# Substitutions in an antibody Fv against a DUF5615 domain

The target was a bacterial DUF5615 domain-containing protein, possibly a single domain of it.

Target sequence: MLLDEDSQAKYLVNLLQAAGHDVVTVNLVGLMNRPDSVVLDYARQDQRVLLTRNCDDFHELHQTNPIHSGILAVYQNSDVAKNMSYQLIVKAIANLEAAEYKLNNQFVILNQWNY

Starting Fv: VH: EVQLQQSGPELVQPGASVKISCKTSGYDFDKNAIHWVKQSHGKSLEWIGGIDPSSDVTSYKQSFKDKATLTVDKSSSTAYMELNSLTSEDSAVYYCATGAFKYWGQGTLVTVSA VL: DILLTQSPAILSVSPGERVSFSCRASQSISNFLHWFQQRINGSPRLLIEYASTLGSGIPSRFSGSGSGTDFTLTINSVESEDIADYYCQQFRRLPFTFGSGTKLEIK

Co-folded model of the target and the binder:
């Protein structure tokens, strides 16, 4: 799983790793401040699911070229109290896995999976 | 001015451990990974691994997974690499570098005595 | 792992000559390649990033080209200070890997 610069919180990474995910960050691979197209192309090459909070940019990239290993988007709310917690993000991913949802070539709104 | 200042040379016995420090200044430590690179005498550069200080995410070349341990201390903007169970094969110069490889430390010579 | 093959191992040229260094990747790495200079007793110095972008503070006589699997570093007019080893490095995929290097000598 590749985490973009807005998704690299240590607590979130720890929860993802405890759930068994192989986590790579854009900071680790030297992609900080690079265009989102470069970040997505990097994820394509490594066959990694991309987790992002920069939803509109990656949605546009998905519409232009939908071939990838999956994009998990977390939408933010202007009311911070309505935002997904890190635990809910991990829960939403677990719900996708339990449903055996195929992430290849999909733009997935994680906010819809936190049940 | 960006600087990566590494700890001094180490002369150690086989089987010992060594911990090399890489103290950074002049940039945002949390927004730049630290990579470690081995260079044996007369040989090319070999990537050991890297660490993201903001998340502690690490990655290692497979051959170094049981050899090297990467850590950071955010309060001092310092990265560390510990090498364990040293053998003569571990004698080399070790570099730290920033995540884009733009800035490098001066290197730390590790010599494992016979 | 992605293998980087540099050729030749040694280049010997006169001051003022144009010189080119080759780096070939075992699989496509797009433009995710850096070039480094390492002088004797020195640390590696970033020359070219992303195959063709000149690094900060690097003289304009250095240039890089290529994408995919074949990459070239060029020095338009070699100066005596350019005596060094030159390495390519891919960062397309972990683990990151380096080429074996090319030594530049001045006649």
């Amino acid at each position: 799983m590749l985490l973009d610069e807005d998704s690299q919180a240590k607590y979130l990474v720890n929860l993802l790793q405890a759930a068994g995910h192989d986590v790579v960050t854009v900071n680790l691979v030297g992609l900080m401040n690079r265009p989102d197209s470069v970040v997505l192309d990097y994820a394509r090459q490594d066959q990694r699911v991309l987790l992002t909070r920069n939803c509109d940019d990656f949605h546009e990239l998905h519409q232009t070229n939908p071939i990838h290993s999956g994009i998990l988007a977390v939408y933010q709310n202007s009311d911070v109290a309505k935002n997904m917690s890190y635990q809910l993000i991990v829960k939403a991913i677990a719900n996708l896995e339990a449903a055996e949802y195929k992430l290849n070539n999909q733009f997935v709104i994680l906010n819809q999976w936190n049940y | 001015e960006v600087q990566l200042q590494q700890s001094g040379p180490e002369l150690v016995q086989p089987g010992a451990s060594v911990k090399i420090s890489c103290k950074t200044s002049g940039y945002d430590f949390d927004k730049n990974a630290i990579h470690w690179v081995k260079q044996s005498h007369g040989k090319s550069l070999e990537w050991i691994g890297g660490i993201d200080p903001s998340s502690d995410v690490t990655s290692y070349k497979q051959s170094f997974k049981d050899k090297a341990t990467l850590t950071v201390d955010k309060s001092s903007s310092t990265a560390y690499m510990e090498l364990n169970s040293l053998t003569s094969e571990d004698s080399a110069v070790y570099y730290c570098a920033t995540g884009a490889f733009k800035y490098w430390g001066q290197g730390t010579l590790v010599t494992v005595s016979a | 792992d992605i293998l980087l093959t540099q050729s030749p191992a040694i280049l010997s040229v006169s001051p003022g000559e144009r010189v080119s260094f080759s780096c070939r990747a075992s699989q496509s790495i797009s433009n995710f390649l850096h070039w480094f200079q390492q002088r004797i007793n020195g640390s590696p110095r970033l020359l070219i990033e992303y195959a063709s972008t000149l690094g900060s503070g690097i003289p304009s006589r250095f240039s890089g080209s290529g994408s995919g699997t074949d990459f070239t570093l060029t020095i338009n007019s070699v100066e005596s200070e350019d005596i060094a080893d030159y390495y390519c490095q891919q960062f397309r995929r972990l683990p990151f890997t380096f080429g074996s290097g090319t030594k530049l000598e001045i006649k």

The site centred on V23 to M32, which run from a strand through a short helix into a loop. It was flanked by helical K10 and V13, and by R34 and the helix carrying V38, D41, Y42, Q45 and D46.

Binder residues are marked VH or VL, and unmarked residues belong to the target. Numbering is sequential along each chain and follows no antibody scheme. All structures and binding outcomes here were predicted by computation, and none was measured in an assay.

## VH A33G

VH A33, in CDR-H1, lay against L28 and hydrogen-bonded to N27 through its backbone. Substituting glycine removed its methyl group.

The modelled interface improved, and this mutant became the best design so far. VH G33 formed a backbone-to-backbone hydrogen bond with N27. VH S54 also gained a bond to N27, while VH N32 lost its own. VL R92 switched its bond from the backbone of D41 to that of Q45, and VL F32 came off V38. Losing the methyl probably let the two main chains fit together more closely.

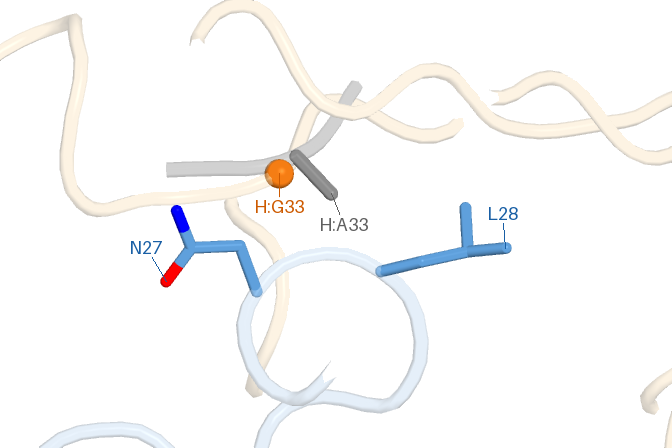
VH A33G beside target N27 and L28, with the old side chain in gray, the new one in orange and target residues in blue. Each close-up shows one of several predicted models, with close polar atoms joined by dashes; the text counts only contacts that most of the models share.

## VL L94Y

VL L94, in CDR-L3, made only glancing contact with V24, L28 and V29. It was replaced by tyrosine, which is larger and aromatic.

Computed binding went down sharply, and leucine was kept. The mutant could not be placed reliably on the target, so no new contacts could be read. A rigid ring with a polar tip may have been a poor fit for this aliphatic patch.

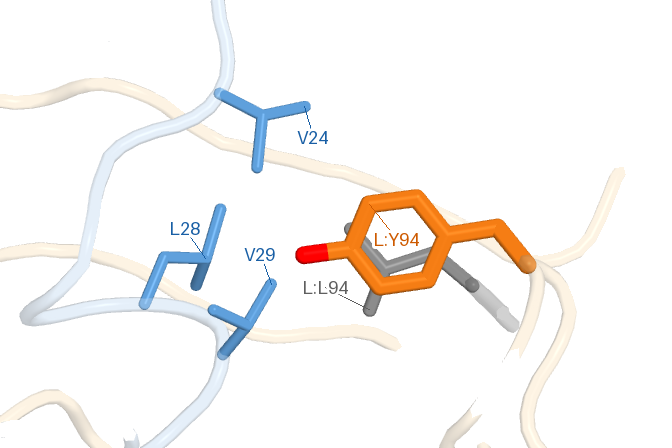
VL L94Y with target V24, L28 and V29.

## VH G33L

Leucine put a large hydrophobic side chain on VH G33, whose backbone was bonded to the backbone of N27.

This mutant ranked far lower than the best design so far and had no dependable binding pose. With the main chains so close, there was probably no room for leucine.

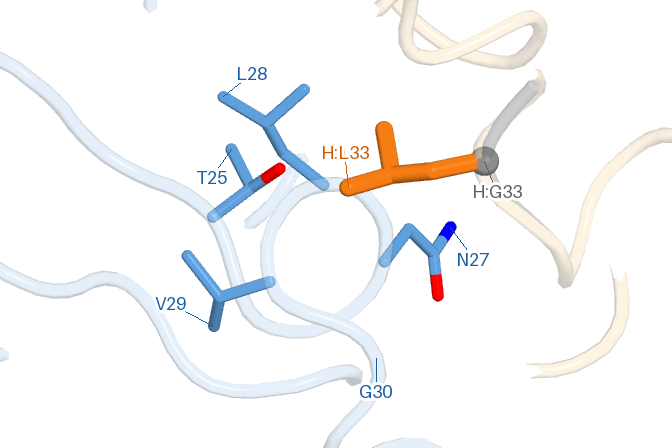
VH G33L laid onto the earlier design's pose, with target T25, N27, L28, V29 and G30.

## VH G33T

The same glycine, with its main-chain bond to N27, was changed to threonine, which is smaller than leucine and offers a hydroxyl.

The mutant underperformed badly in silico, and its position on the target was uncertain. Glycine stayed. Since alanine, leucine and threonine all ranked below it, the likely constraint was space or backbone shape, whatever the polarity of the side chain.

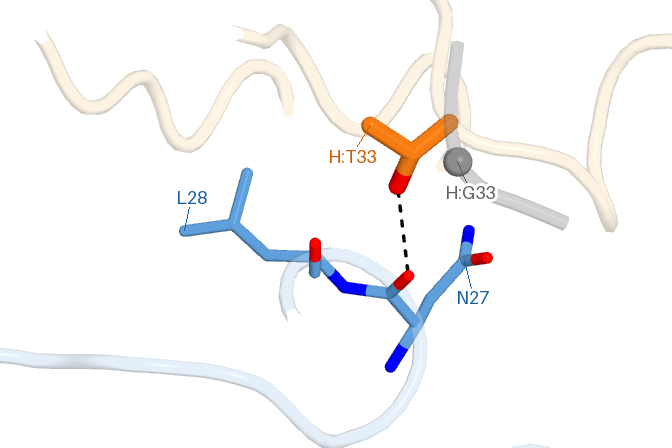
VH G33T next to target N27 and L28.

## VH V57H

In CDR-H2, VH V57 rested on V13, V23 and T25. Histidine exchanged its compact hydrocarbon side chain for a polar ring.

The mutant was predicted to bind more weakly and was set aside. No trustworthy pose emerged, but valine plausibly suited this largely nonpolar surface better in both size and chemistry.

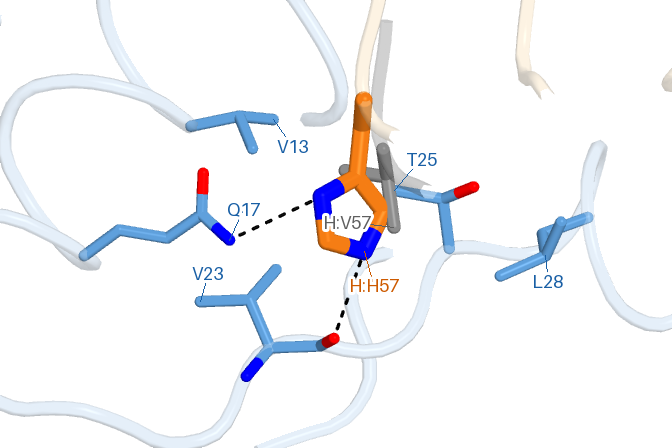
VH V57H among target V13, Q17, V23, T25 and L28.

## VL L94S

VL L94, which only brushed V24, L28 and V29, was this time shortened to a polar serine.

The modelled interface deteriorated greatly, leaving no well-defined binding mode, and leucine again remained. Its light contacts did not explain so large a loss. Taken with the tyrosine mutant, the result suggested a need for a nonpolar side chain of about leucine's size, either to cover the patch or to shape CDR-L3.

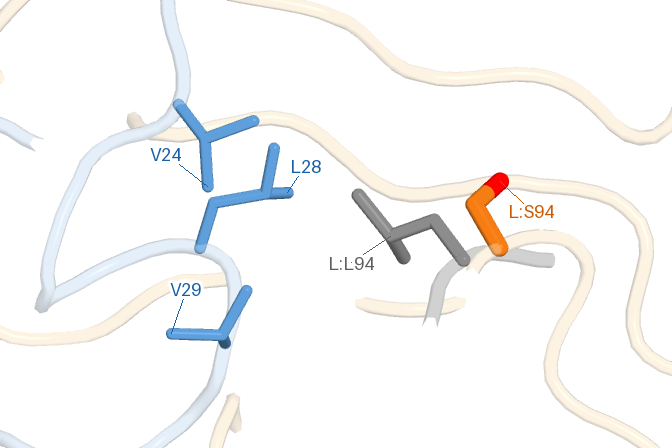
VL L94S facing target V24, L28 and V29.

## VH S55Q

VH S55, in CDR-H2, sat against V13. Glutamine kept the position polar while lengthening its reach.

Computed binding fell steeply, so serine was retained. The complex was too uncertain for contacts to be assigned. One possibility is that the longer side chain crowded the space between the loop and the target helix.

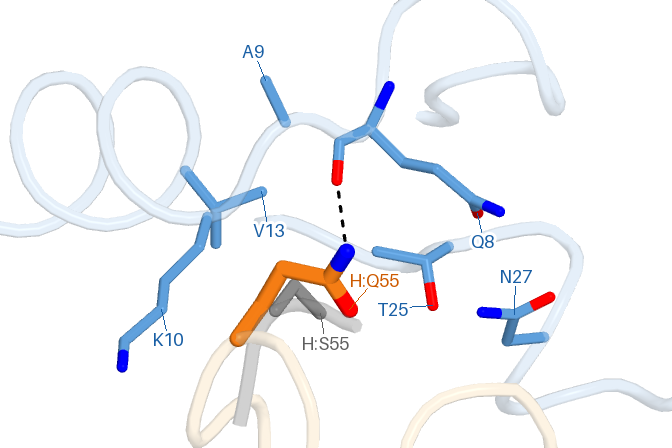
VH S55Q near target Q8, K10, V13, T25 and N27.

## VL R93S

VL R93, in CDR-L3, formed a salt bridge with D46. Serine removed the charge and most of the side chain's length.

This mutant ranked higher and became the best design so far, carrying VH A33G with it. VL S93 hydrogen-bonded to D46, while VL F32 gained packing against D41 and VL F91 against Y42. The shorter residue may have let these aromatic rings settle onto the helix, more than repaying the lost salt bridge.

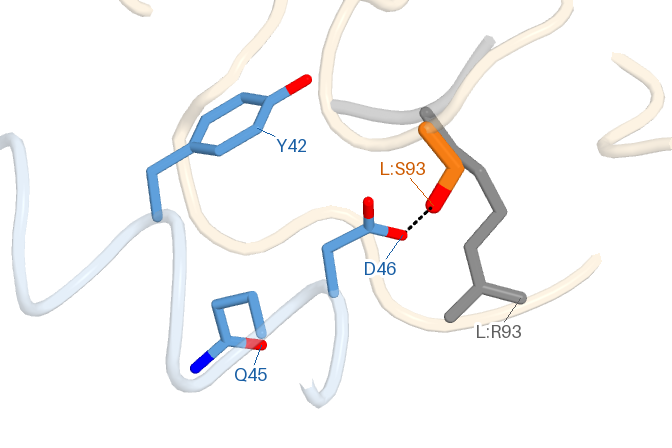
VL R93S with target Y42, Q45 and D46.

## VH K31V

VH K31, in CDR-H1, grazed N27 and M32. It was changed to valine, which is uncharged and branches close to the backbone.

The mutant underperformed in silico, and lysine stayed. Valine made the same faint contacts. VH D52 gained packing against L28, but the backbone of VH D30 lost its bond to N27 and VL F91 lost its packing with Y42. The branched side chain may have shifted CDR-H1 enough to disturb its neighbour's bond.

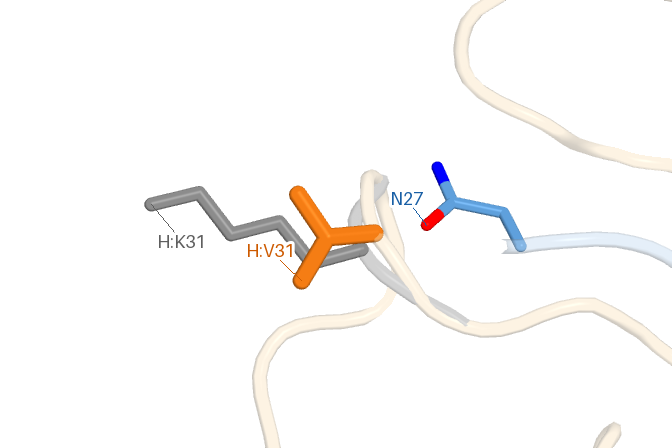
VH K31V beside target N27.

## VL R92I

VL R92, in CDR-L3, lay along Q45 and hydrogen-bonded to that residue's backbone, while its own backbone bonded to Y42. Isoleucine made the position shorter and hydrophobic.

The mutant was predicted to bind more tightly, and the substitution joined VH A33G and VL R93S in the best design so far. VL I92 kept the backbone bond to Y42 and packed against both Y42 and Q45, giving up the bond to the Q45 backbone. The backbone of VL S28 gained a bond to Q45, and VH D52 gained packing with L28. VL F32 lost contact with Q45, and VL S93 lost its bond to D46. Nonpolar packing against the tyrosine probably outweighed these losses.

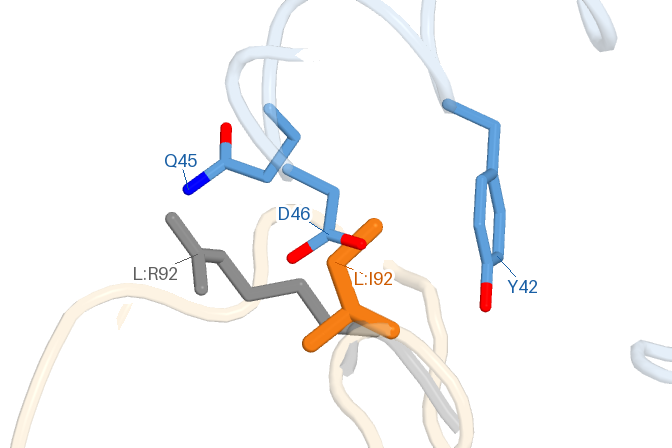
VL R92I alongside target Y42, Q45 and D46.

## VL Y50R

VL Y50, in CDR-L2, leaned on R34. Arginine replaced its ring with a flexible, positively charged side chain.

Computed binding was essentially unchanged, and the substitution was not carried forward. VL R50 left R34 and only skimmed V38, while VH D52 lost its packing with L28. The tyrosine's contact with R34 therefore appeared to contribute little.

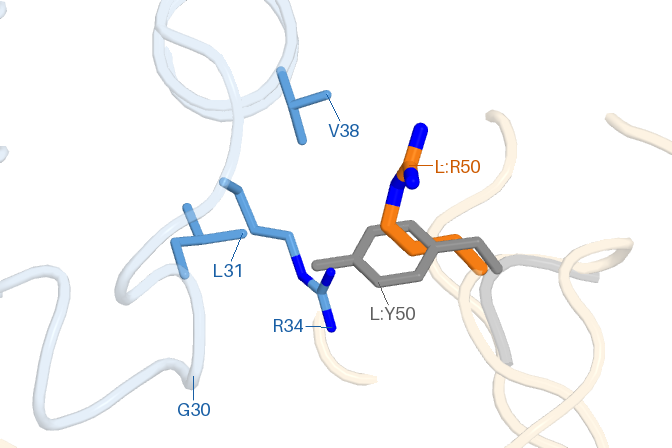
VL Y50R with target G30, L31, R34 and V38.

## VL F91D

VL F91, in CDR-L3, both packed against Y42 and bonded to it through the backbone. Aspartate put a short acidic group in place of the ring.

The modelled interface deteriorated severely, and phenylalanine was kept. VL D91 had only marginal contact with V29 and Y42, and the backbone bond was gone. VL S30 came off Q45 and VL F32 moved from D41 to V38, although VL S93 regained its bond to D46. The ring probably held the loop against Y42, and a charge beside V29 would be costly to bury.

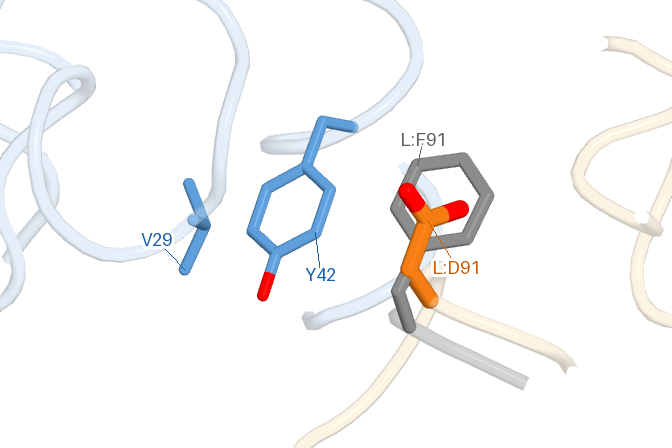
VL F91D near target V29 and Y42.

## VL F32L

VL F32, in CDR-L1, lay against D41 and Y42. Leucine preserved its hydrophobic character without the flat ring.

The mutant ranked far lower and was dropped. VL L32 hardly reached Y42, the backbones of VL F91 and VL I92 both lost their bonds to it, and VL S30 left Q45. Hydrogen bonds gained from VL Y50 to R34 and from VL S93 to D46 did not compensate. The phenylalanine seemed to support the whole arrangement around Y42, a role that hydrophobicity alone did not fill.

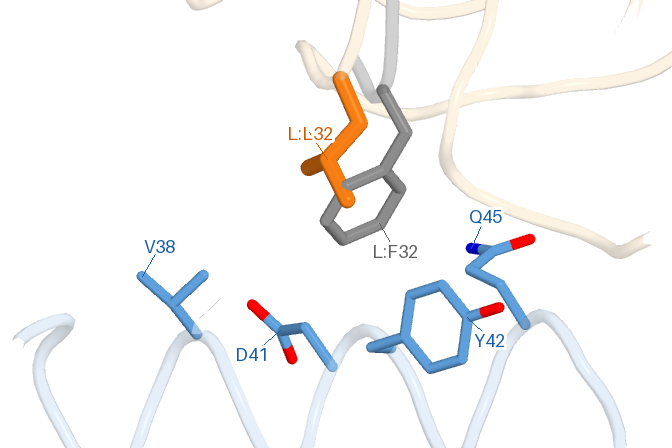
VL F32L with target V38, D41, Y42 and Q45.

## VH S54G

VH S54, in CDR-H2, hydrogen-bonded to N27. Glycine removed the side chain altogether.

The mutant ranked about level with the best design so far, which kept its serine. VH G54 lacked the bond to N27 and made only slight contact with K10. The bond was apparently dispensable, perhaps because other VH residues still held N27.

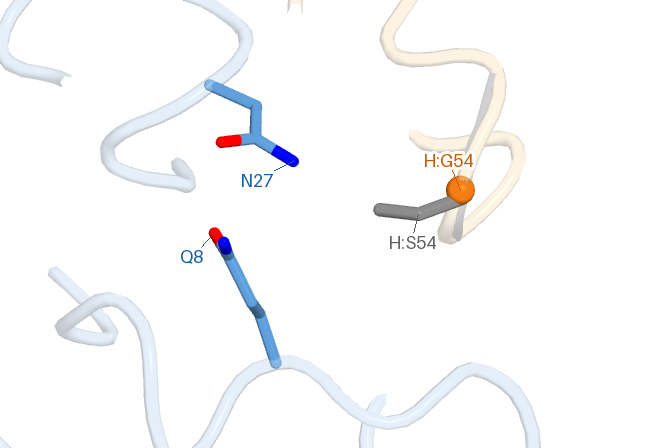
VH S54G beside target Q8 and N27.

## VH D52G

VH D52, also in CDR-H2, hydrogen-bonded to T25 and N27 and packed against N27 and L28. It too was reduced to glycine.

The mutant was predicted to bind far more weakly, and aspartate remained. No reliable arrangement of the complex was found. The aspartate probably anchored CDR-H2 by bridging T25 and N27, though glycine may also have loosened the loop.

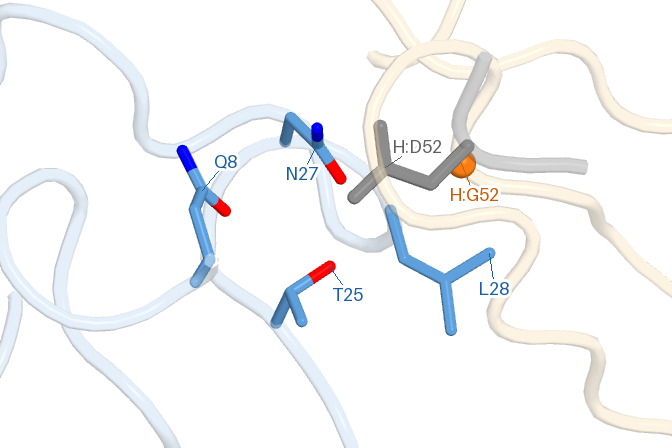
VH D52G with target Q8, T25, N27 and L28.

## VH A33G with VL R92I and VL R93S

The best design overall combined these three substitutions. It ranked far higher than the starting Fv, and its interface was predicted with moderate confidence.

Final Fv: VH: EVQLQQSGPELVQPGASVKISCKTSGYDFDKNGIHWVKQSHGKSLEWIGGIDPSSDVTSYKQSFKDKATLTVDKSSSTAYMELNSLTSEDSAVYYCATGAFKYWGQGTLVTVSA VL: DILLTQSPAILSVSPGERVSFSCRASQSISNFLHWFQQRINGSPRLLIEYASTLGSGIPSRFSGSGSGTDFTLTINSVESEDIADYYCQQFISLPFTFGSGTKLEIK

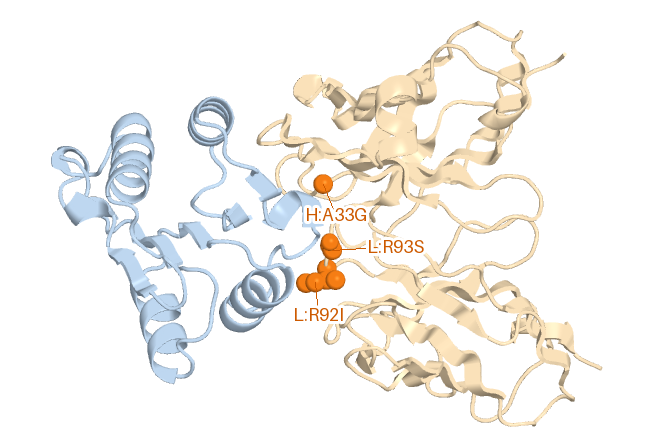
The whole final complex, with the target in pale blue, the binder in pale orange and the side chains that differ from the start as orange spheres.

## What the target wanted from a binder

Around T25, N27 and L28, the predictions favored a close fit held by hydrogen bonds, with glycine at VH 33 for the main-chain contact and aspartate at VH 52. Near V13 they preferred compact side chains: serine over glutamine at VH 55, and valine over histidine at VH 57. Lysine did better than valine at VH 31.

Around Y42 and Q45, they favored nonpolar packing combined with backbone hydrogen bonds. That meant phenylalanine at VL 32 and VL 91, and isoleucine at VL 92 and a small serine at VL 93 in place of the arginines. Leucine was strongly preferred at VL 94 despite its light contacts. VL 50 and VH 54 each tolerated the one substitution tried.

The changes to avoid, on these predictions, were added bulk at VH 33, 55 or 57, removal of the VH D52 side chain, loss of either phenylalanine ring beside Y42, and a larger aromatic or small polar residue at VL 94.